Target, an AraC-type arabinose-binding/dimerisation domain-containing protein from Pseudomonadota: MLINAFVPRDFRRDTRKMTPHAHDDFDQASLALQGNFIHHLRYPWATDMSKWRVDGHHAVSSPSLIVIPAQSVHTTQDVGEGWVQLVDIFSPPRPDFVEKPGWVCNEADYPA

Starting minibinder, 84 residues: GPGNIGLNAKKPKLSKIKKELSEDGFVAIIGKKSKAVLELLRAVKDAFEENYDEYAKYYKDSGELEQILSRLDELIKEIENKNQ

Predicted structure:
Amino acid sequence: MLINAFVPRDFRRDTRKMTPHAHDDFDQASLALQGNFIHHLRYPWATDMSKWRVDGHHAVSSPSLIVIPAQSVHTTQDVGEGWVQLVDIFSPPRPDFVEKPGWVCNEADYPA
Amino acid sequence: GPGNIGLNAKKPKLSKIKKELSEDGFVAIIGKKSKAVLELLRAVKDAFEENYDEYAKYYKDSGELEQILSRLDELIKEIENKNQ
């Protein structure tokens, strides 16, 4: 798996500039260690309608874990006051990090 | 880099956790008796400890990474104690 800890922040993301996106080939988990968040998810319209889900807007405190399945559109909103801290986890590891020299601090131990 | 740096770890995979949470909206309250969540937290903590100096270079203050490790250790111990 690939792990990415964000630099802690004491300011909120600009809600006019959120970055909803999806990942095709890996699942994501977001581990909230400090702060309060709303995880916004939109699930894909799979060909099997029994897998359709309504949009998710999950308000969580710390500590919490959310799993974001591949192909789900998602963005995470930090809310409330104080410092926030998230750790993102990707399984399998993200190709767009692994393929770029210097983007993975222990890349020598995991040759591509 | 992009303001965030990656850290590889061999195990665990998210597939077990994803399956466990699929009927609960994919959200876990930390402190549940979940072997898969505990294994994930241990793997994350171990990865940061084994690569502390390399990962800490990307923080303005290395105390921030120490706080991440302290939080992970607290969560792991809390889950382990509830399982006894």

The site spanned the target's strands and adjoining loops. The binder's N-terminal segment ran between target Met1–Asn4 and Trp103–Asn106, its second strand paired with target Leu65–Val67, and its helices covered a largely nonpolar surface including target Ile3, Leu31, Leu33 and Ile89. All structures and binding outcomes here were computed, not measured.

## Step 1: Asn8Gln and Lys10Ile

In silico, Asn8Gln with Lys10Ile left affinity about the same, so the starting design remained the parent sequence. Binder Asn8 had rested against target Val104 and Tyr110 and hydrogen-bonded to Asn106, while binder Lys10 had a backbone hydrogen bond to target Tyr110. Both replacements only grazed the target, suggesting those contacts were dispensable.

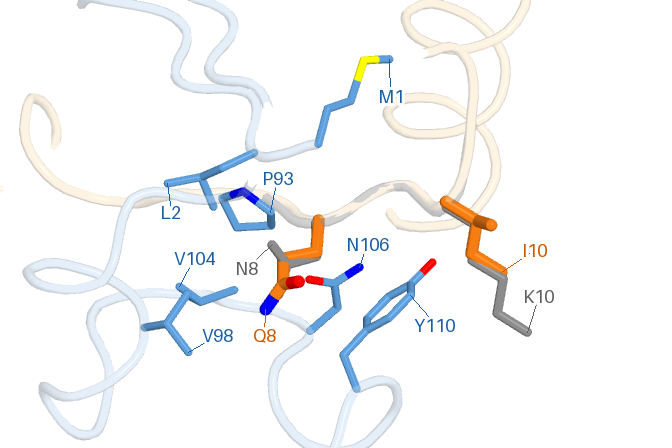
Asn8Gln and Lys10Ile, with old side chains gray, new ones orange, and target residues including Val104, Asn106 and Tyr110 blue. Each close-up shows one of several predicted models, with close polar atoms joined by dashes; only those that persist from model to model count as bonds in the text.

## Step 2: Leu7Val and Ala43Tyr

With Leu7Val and Ala43Tyr on the binder, predicted affinity matched the parent sequence, which stayed. The pose shifted: in the first strand, Val7 paired its backbone with target Met1, whereas the leucine had paired with target Ile3. Binder Tyr43, in the second helix, found no lasting partner.

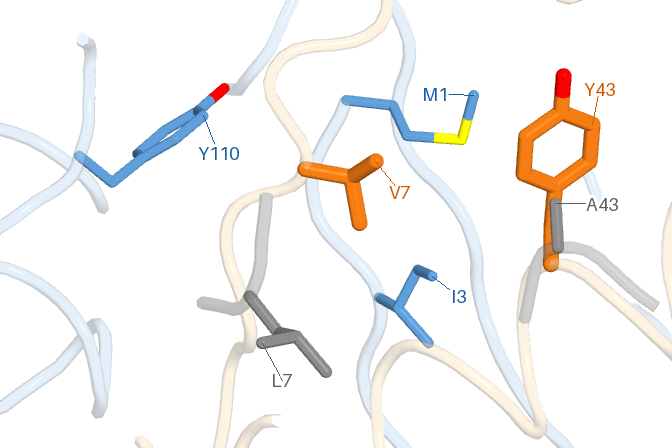
Leu7Val and Ala43Tyr with target Met1, Ile3 and Tyr110, the old binder overlaid on the new pose.

## Step 3: Leu7Phe and Phe26Leu

Leu7Phe with Phe26Leu was predicted to be neutral for binding and was not kept. Binder Phe7 preserved the backbone pairing with target Ile3. Binder loop residue Phe26 had touched target Tyr43, Arg53, Val67 and Pro69, of which leucine retained only Tyr43. New backbone bonds near the binder's N-terminus may have compensated.

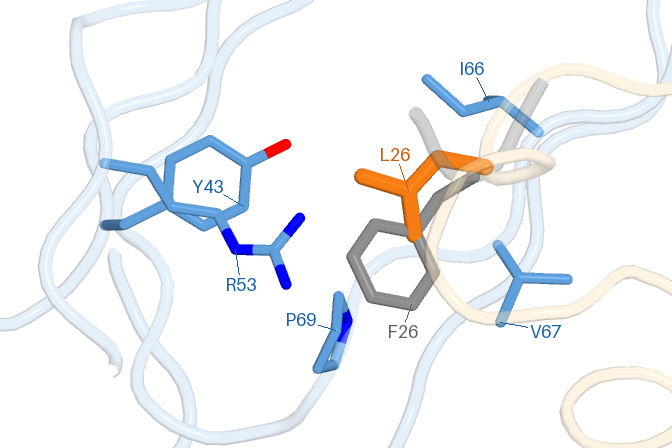
Phe26Leu with target Tyr43, Arg53, Val67 and Pro69.

## Step 4: Lys10Arg and Phe26Tyr

The computed verdict on Lys10Arg with Phe26Tyr was inconsequential, and neither was adopted. Binder Arg10 lay against target Tyr110 without the earlier hydrogen bond. Binder Tyr26 kept target Tyr43 and Pro69 as neighbors but lost Arg53 and Val67, at no evident net cost.

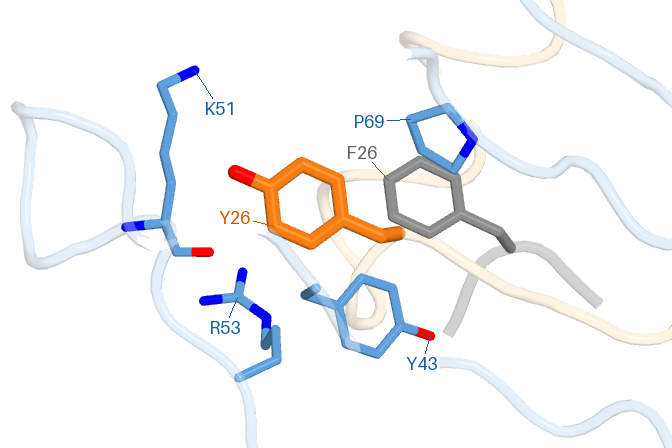
Phe26Tyr with target Tyr43, Arg53 and Pro69, the old binder overlaid on the new pose.

## Step 5: Ile17Leu and Glu64Asp

For Ile17Leu with Glu64Asp, binding was expected to hold, and the parent sequence stayed. Leu17, in the binder's first helix, covered target Leu65 and Val67 as isoleucine had. Asp64, in its third helix, still met target Pro8. Each change preserved both chemistry and partners.

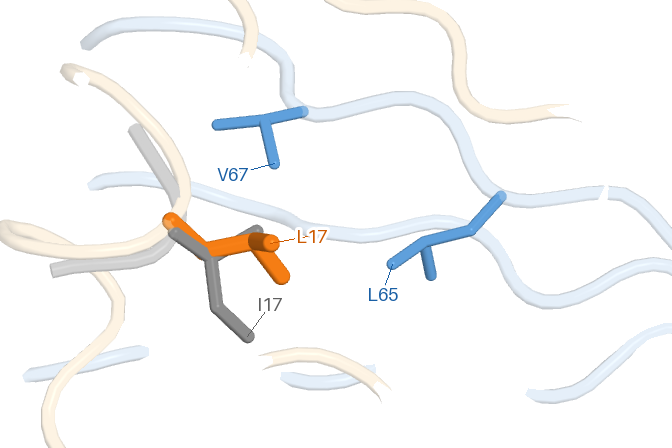
Ile17Leu with target Leu65 and Val67.

## Step 6: Leu14Ala and Ile30Thr

In silico, Leu14Ala with Ile30Thr lowered affinity, and the pair was dropped. From the binder's first helix, Leu14 had reached target Asp27, Gln28, Ala29, Ile89 and Ser91; alanine held none of them. Binder loop residue Thr30 kept target Pro63 but lost Ser64. Reduced nonpolar burial was a likely cause, though neither change was isolated.

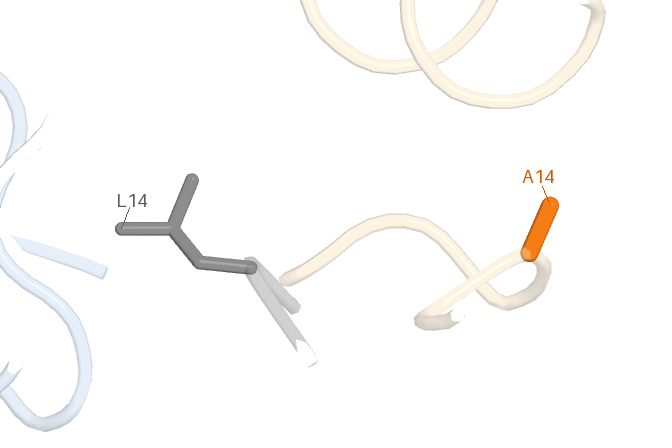
Leu14Ala, the old binder overlaid on the new pose, with no target residue near enough to draw.

## Step 7: Lys13Ser and Ile68Ser

With Lys13Ser and Ile68Ser, modelled affinity was level with the parent sequence, which was retained. Binder loop position 13 only brushed target Ser91 either way. In the third helix, Ser68 kept target Leu33 but gave up Gln85. Contacts near the binder's N-terminus also rearranged, with no net effect.

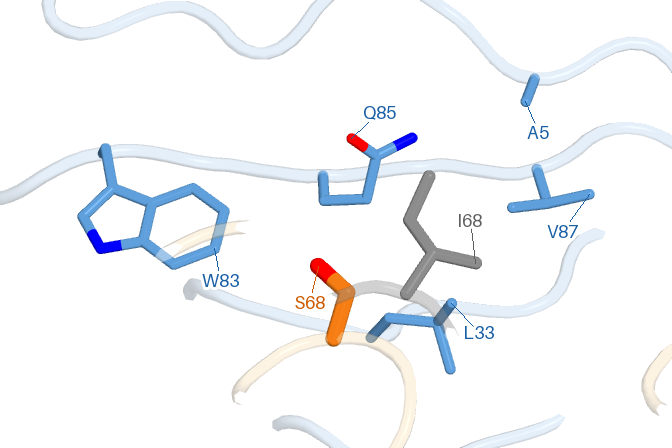
Ile68Ser with target Leu33, Gln85 and Val87.

## Step 8: Ala9Ser and Ile17Asp

Ala9Ser with Ile17Asp was predicted to be strongly unfavorable for binding and was discarded. Binder Ser9 kept alanine's backbone pairing and contact with target Met1. Binder Asp17, however, lost target Leu65 and Val67, and its neighbor Lys18 also left Val67. The aspartate was the likelier cause, since a carboxylate is costly to strip of water against nonpolar side chains.

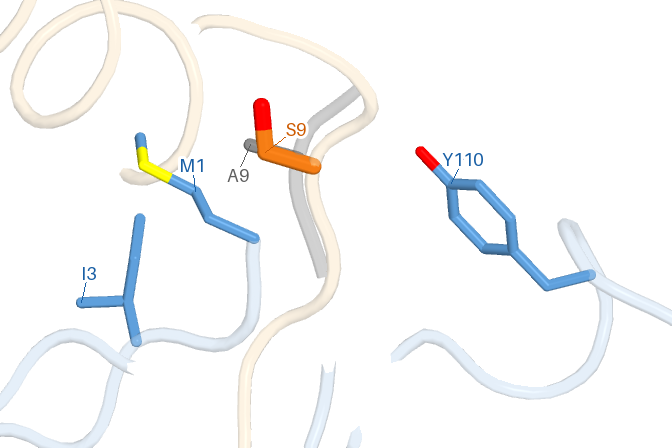
Ala9Ser with target Met1, Ile3 and Tyr110.

## Step 9: Leu7Ile and Tyr59Trp

The computed verdict on Leu7Ile with Tyr59Trp was beneficial, and this variant became the parent sequence. At binder loop position 59, tyrosine had touched target Val7, whereas the larger indole spread over Ala5, Val7 and Pro8. Binder Ile7 kept its pairing with target Ile3 and contact with Cys105, though not Asn106. Wider burial and isoleucine's preference for strands could each have helped.

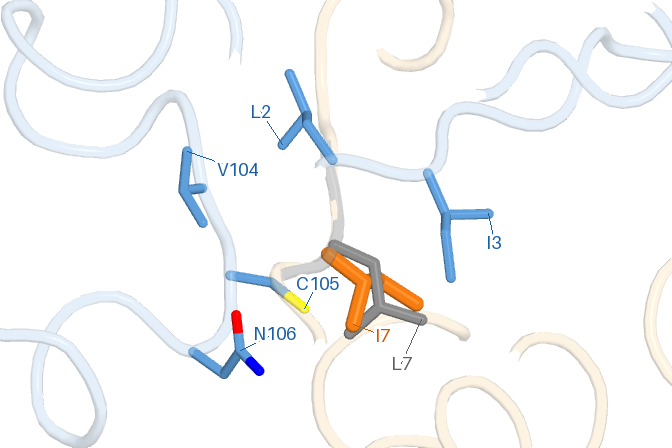
Leu7Ile with target Ile3, Cys105 and Asn106.

## Step 10: Ile5Tyr and Gly6Ile

For Ile5Tyr with Gly6Ile, binding was expected to fall, and neither was kept. Binder loop residue Gly6 had bonded to the backbones of target Trp103 and Cys105. Isoleucine added contacts, including target Phe97, but lost the Trp103 bond. Binder Tyr5 exchanged target Asn4 and Trp103 for a backbone bond to Ala5. The extra bulk may have disturbed a close backbone fit.

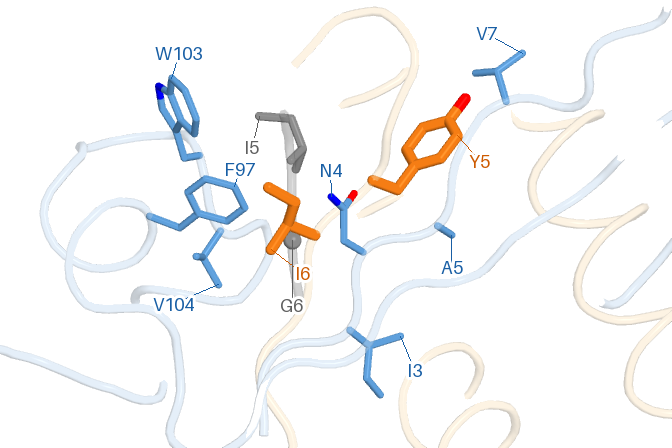
Ile5Tyr and Gly6Ile with target Asn4, Ala5, Phe97 and Trp103.

## Step 11: Ile5Leu and Ile7Leu

In silico, Ile5Leu with the reversion Ile7Leu reduced affinity, so the parent sequence stood. Binder Leu5 lay along target Trp103–Cys105 but lost its bond to Asn4, and binder Leu7 moved from target Cys105 to Asn106. Binder Tyr55 also lost its hydrogen bond and packing with target Ala5, so the cost may have been partly indirect.

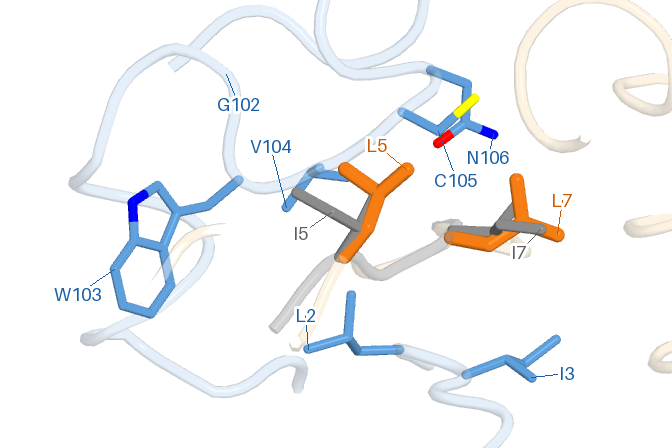
Ile5Leu and Ile7Leu with target Ile3, Trp103, Cys105 and Asn106.

## Step 12: Ala28Glu and Tyr55Asp

With Ala28Glu and Tyr55Asp, predicted affinity fell far below the parent sequence, and both were rejected. Tyr55, in the binder's second helix, had covered target Ala5 and Cys105 and hydrogen-bonded to the Ala5 backbone; aspartate scarcely reached Cys105. In the binder's second strand, Glu28 lost alanine's backbone pairing with target Leu65. Either loss, or the added charge beside nonpolar residues, could have been responsible.

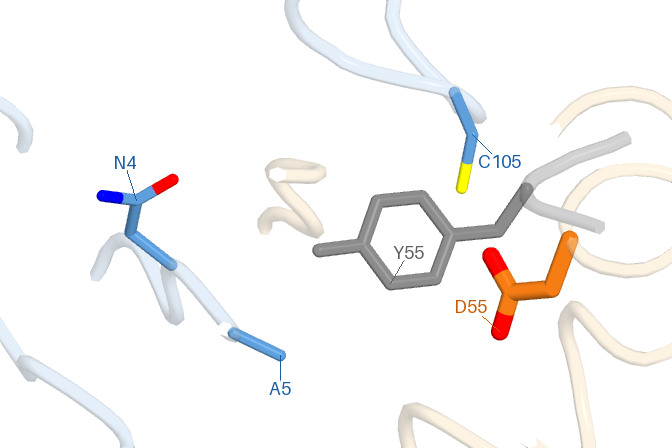
Tyr55Asp with target Asn4, Ala5 and Cys105.

## Step 13: Gly6Met and Ile30Val

Gly6Met with Ile30Val was predicted to be unfavorable for binding and was set aside. Like isoleucine before it, binder Met6 gained side-chain contacts but lost the backbone bond to target Trp103. Binder Val30 only skimmed target Pro63, where isoleucine had covered Pro63–Leu65. Both positions had featured in earlier setbacks, so either could have mattered.

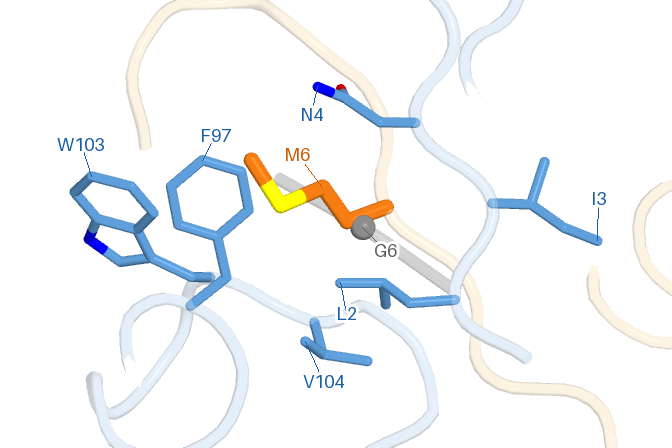
Gly6Met with target Asn4, Phe97, Trp103 and Val104.

## Step 14: Ile5Leu and Ala28Asn

Ile5Leu with Ala28Asn was computed to be inconsequential and was not adopted. Binder Leu5 again lay along target Trp103–Cys105, this time keeping its bond to Asn4. Binder Asn28 lost the pairing with target Leu65. This tolerance pointed, without proof, to Ile7Leu as the problem in step 11, and to something beyond that lost pairing in step 12.

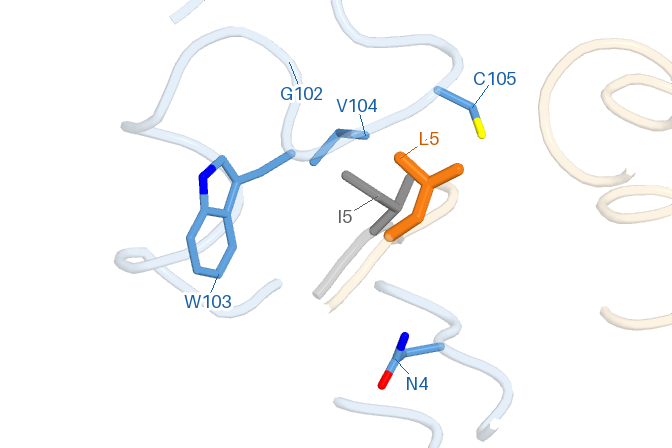
Ile5Leu with target Asn4, Trp103, Val104 and Cys105.

## Step 15: Ser22Glu and Leu72Val

For Ser22Glu with Leu72Val, binding was expected to hold steady, and the parent sequence stayed. In the binder's first helix, Glu22 lost serine's backbone hydrogen bond to target Arg53. In its third helix, Val72 settled against target Leu33, which leucine had only grazed in the parent sequence. Neither contact appeared decisive.

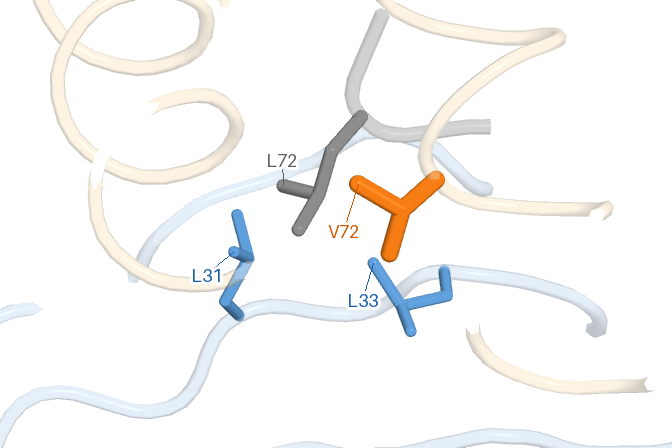
Leu72Val with target Leu31 and Leu33.

## Step 16: Phe26Tyr and Ile68Met

In silico, Phe26Tyr with Ile68Met made little difference to affinity, and neither was kept. Binder Tyr26 retained only target Tyr43. The flexible binder Met68 reached target Ala5 and Leu33 as well as Gln85, while binder Arg71 lost its hold on Leu33. Gains and losses may have cancelled.

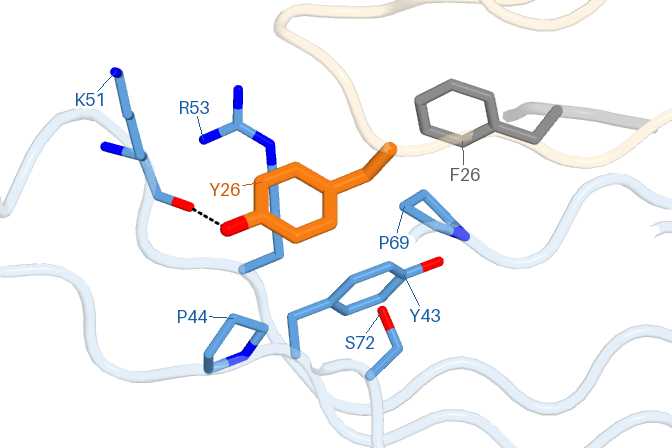
Phe26Tyr with target Tyr43, Arg53 and Pro69, the old binder overlaid on the new pose.

## Step 17: Lys13Thr and Asp24Tyr

With Lys13Thr and Asp24Tyr, predicted affinity rose relative to the parent sequence, and both were carried forward. Both sat in binder loops: position 13 still only brushed target Ser91, and position 24 had no stable contact before or after. Binder Ile17 regained contact with target Leu65, but the changed residues' own contacts did not explain the gain.

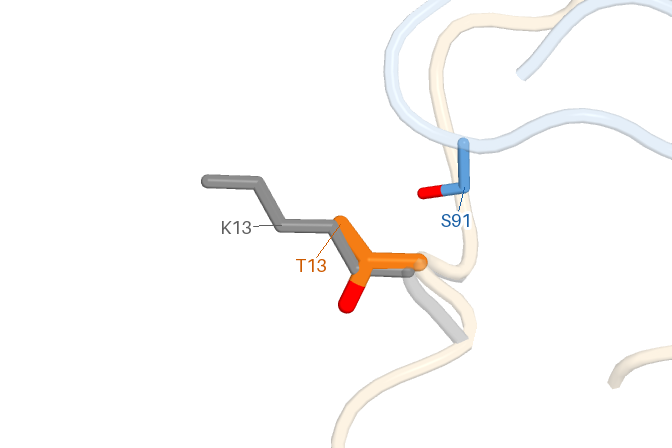
Lys13Thr with target Ser91.

## The final design and what the target wanted

The best design came from step 17: GPGNIGINAKKPTLSKIKKELSEYGFVAIIGKKSKAVLELLRAVKDAFEENYDEYAKYWKDSGELEQILSRLDELIKEIENKNQ

It carried Leu7Ile, Lys13Thr, Asp24Tyr and Tyr59Trp. It was predicted to bind far better than the start, with a confidently modelled interface.

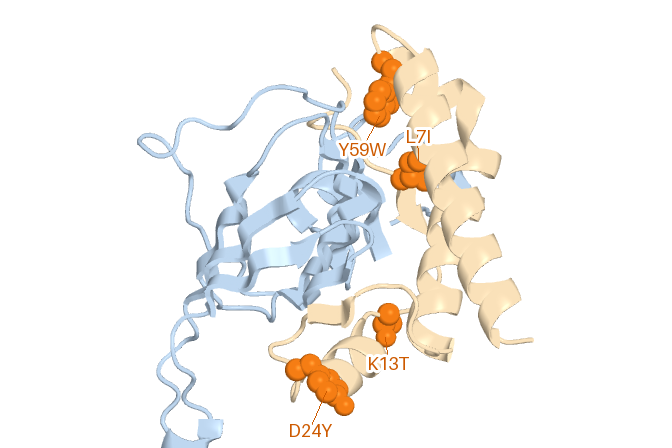
The final complex, target pale blue and binder pale orange, with side chains that differ from the start as orange spheres.

The predictions favored a binder that paired its backbone with the target's strands and covered the adjacent nonpolar surface. In the binder's N-terminal segment, that meant glycine at 6, bonded to target Trp103 and Cys105, and probably isoleucine at 7. Further along the binder, they favored leucine at 14, isoleucine or leucine at 17 over target Leu65 and Val67, isoleucine at 30 by target Pro63, and the aromatics Tyr55 and Trp59 over target Ala5–Val7. Binder Thr13 and Tyr24 were favored together for unclear reasons, while positions 8, 10, 22, 26, 43, 64, 68 and 72 tolerated the changes tried.

The predictions disfavored variants with bulk at binder position 6, smaller side chains at 14 or 30 and, most strongly, aspartate at 17 or 55, the latter tested alongside glutamate at 28. Because every change came in a pair, these preferences for single positions remained inferences.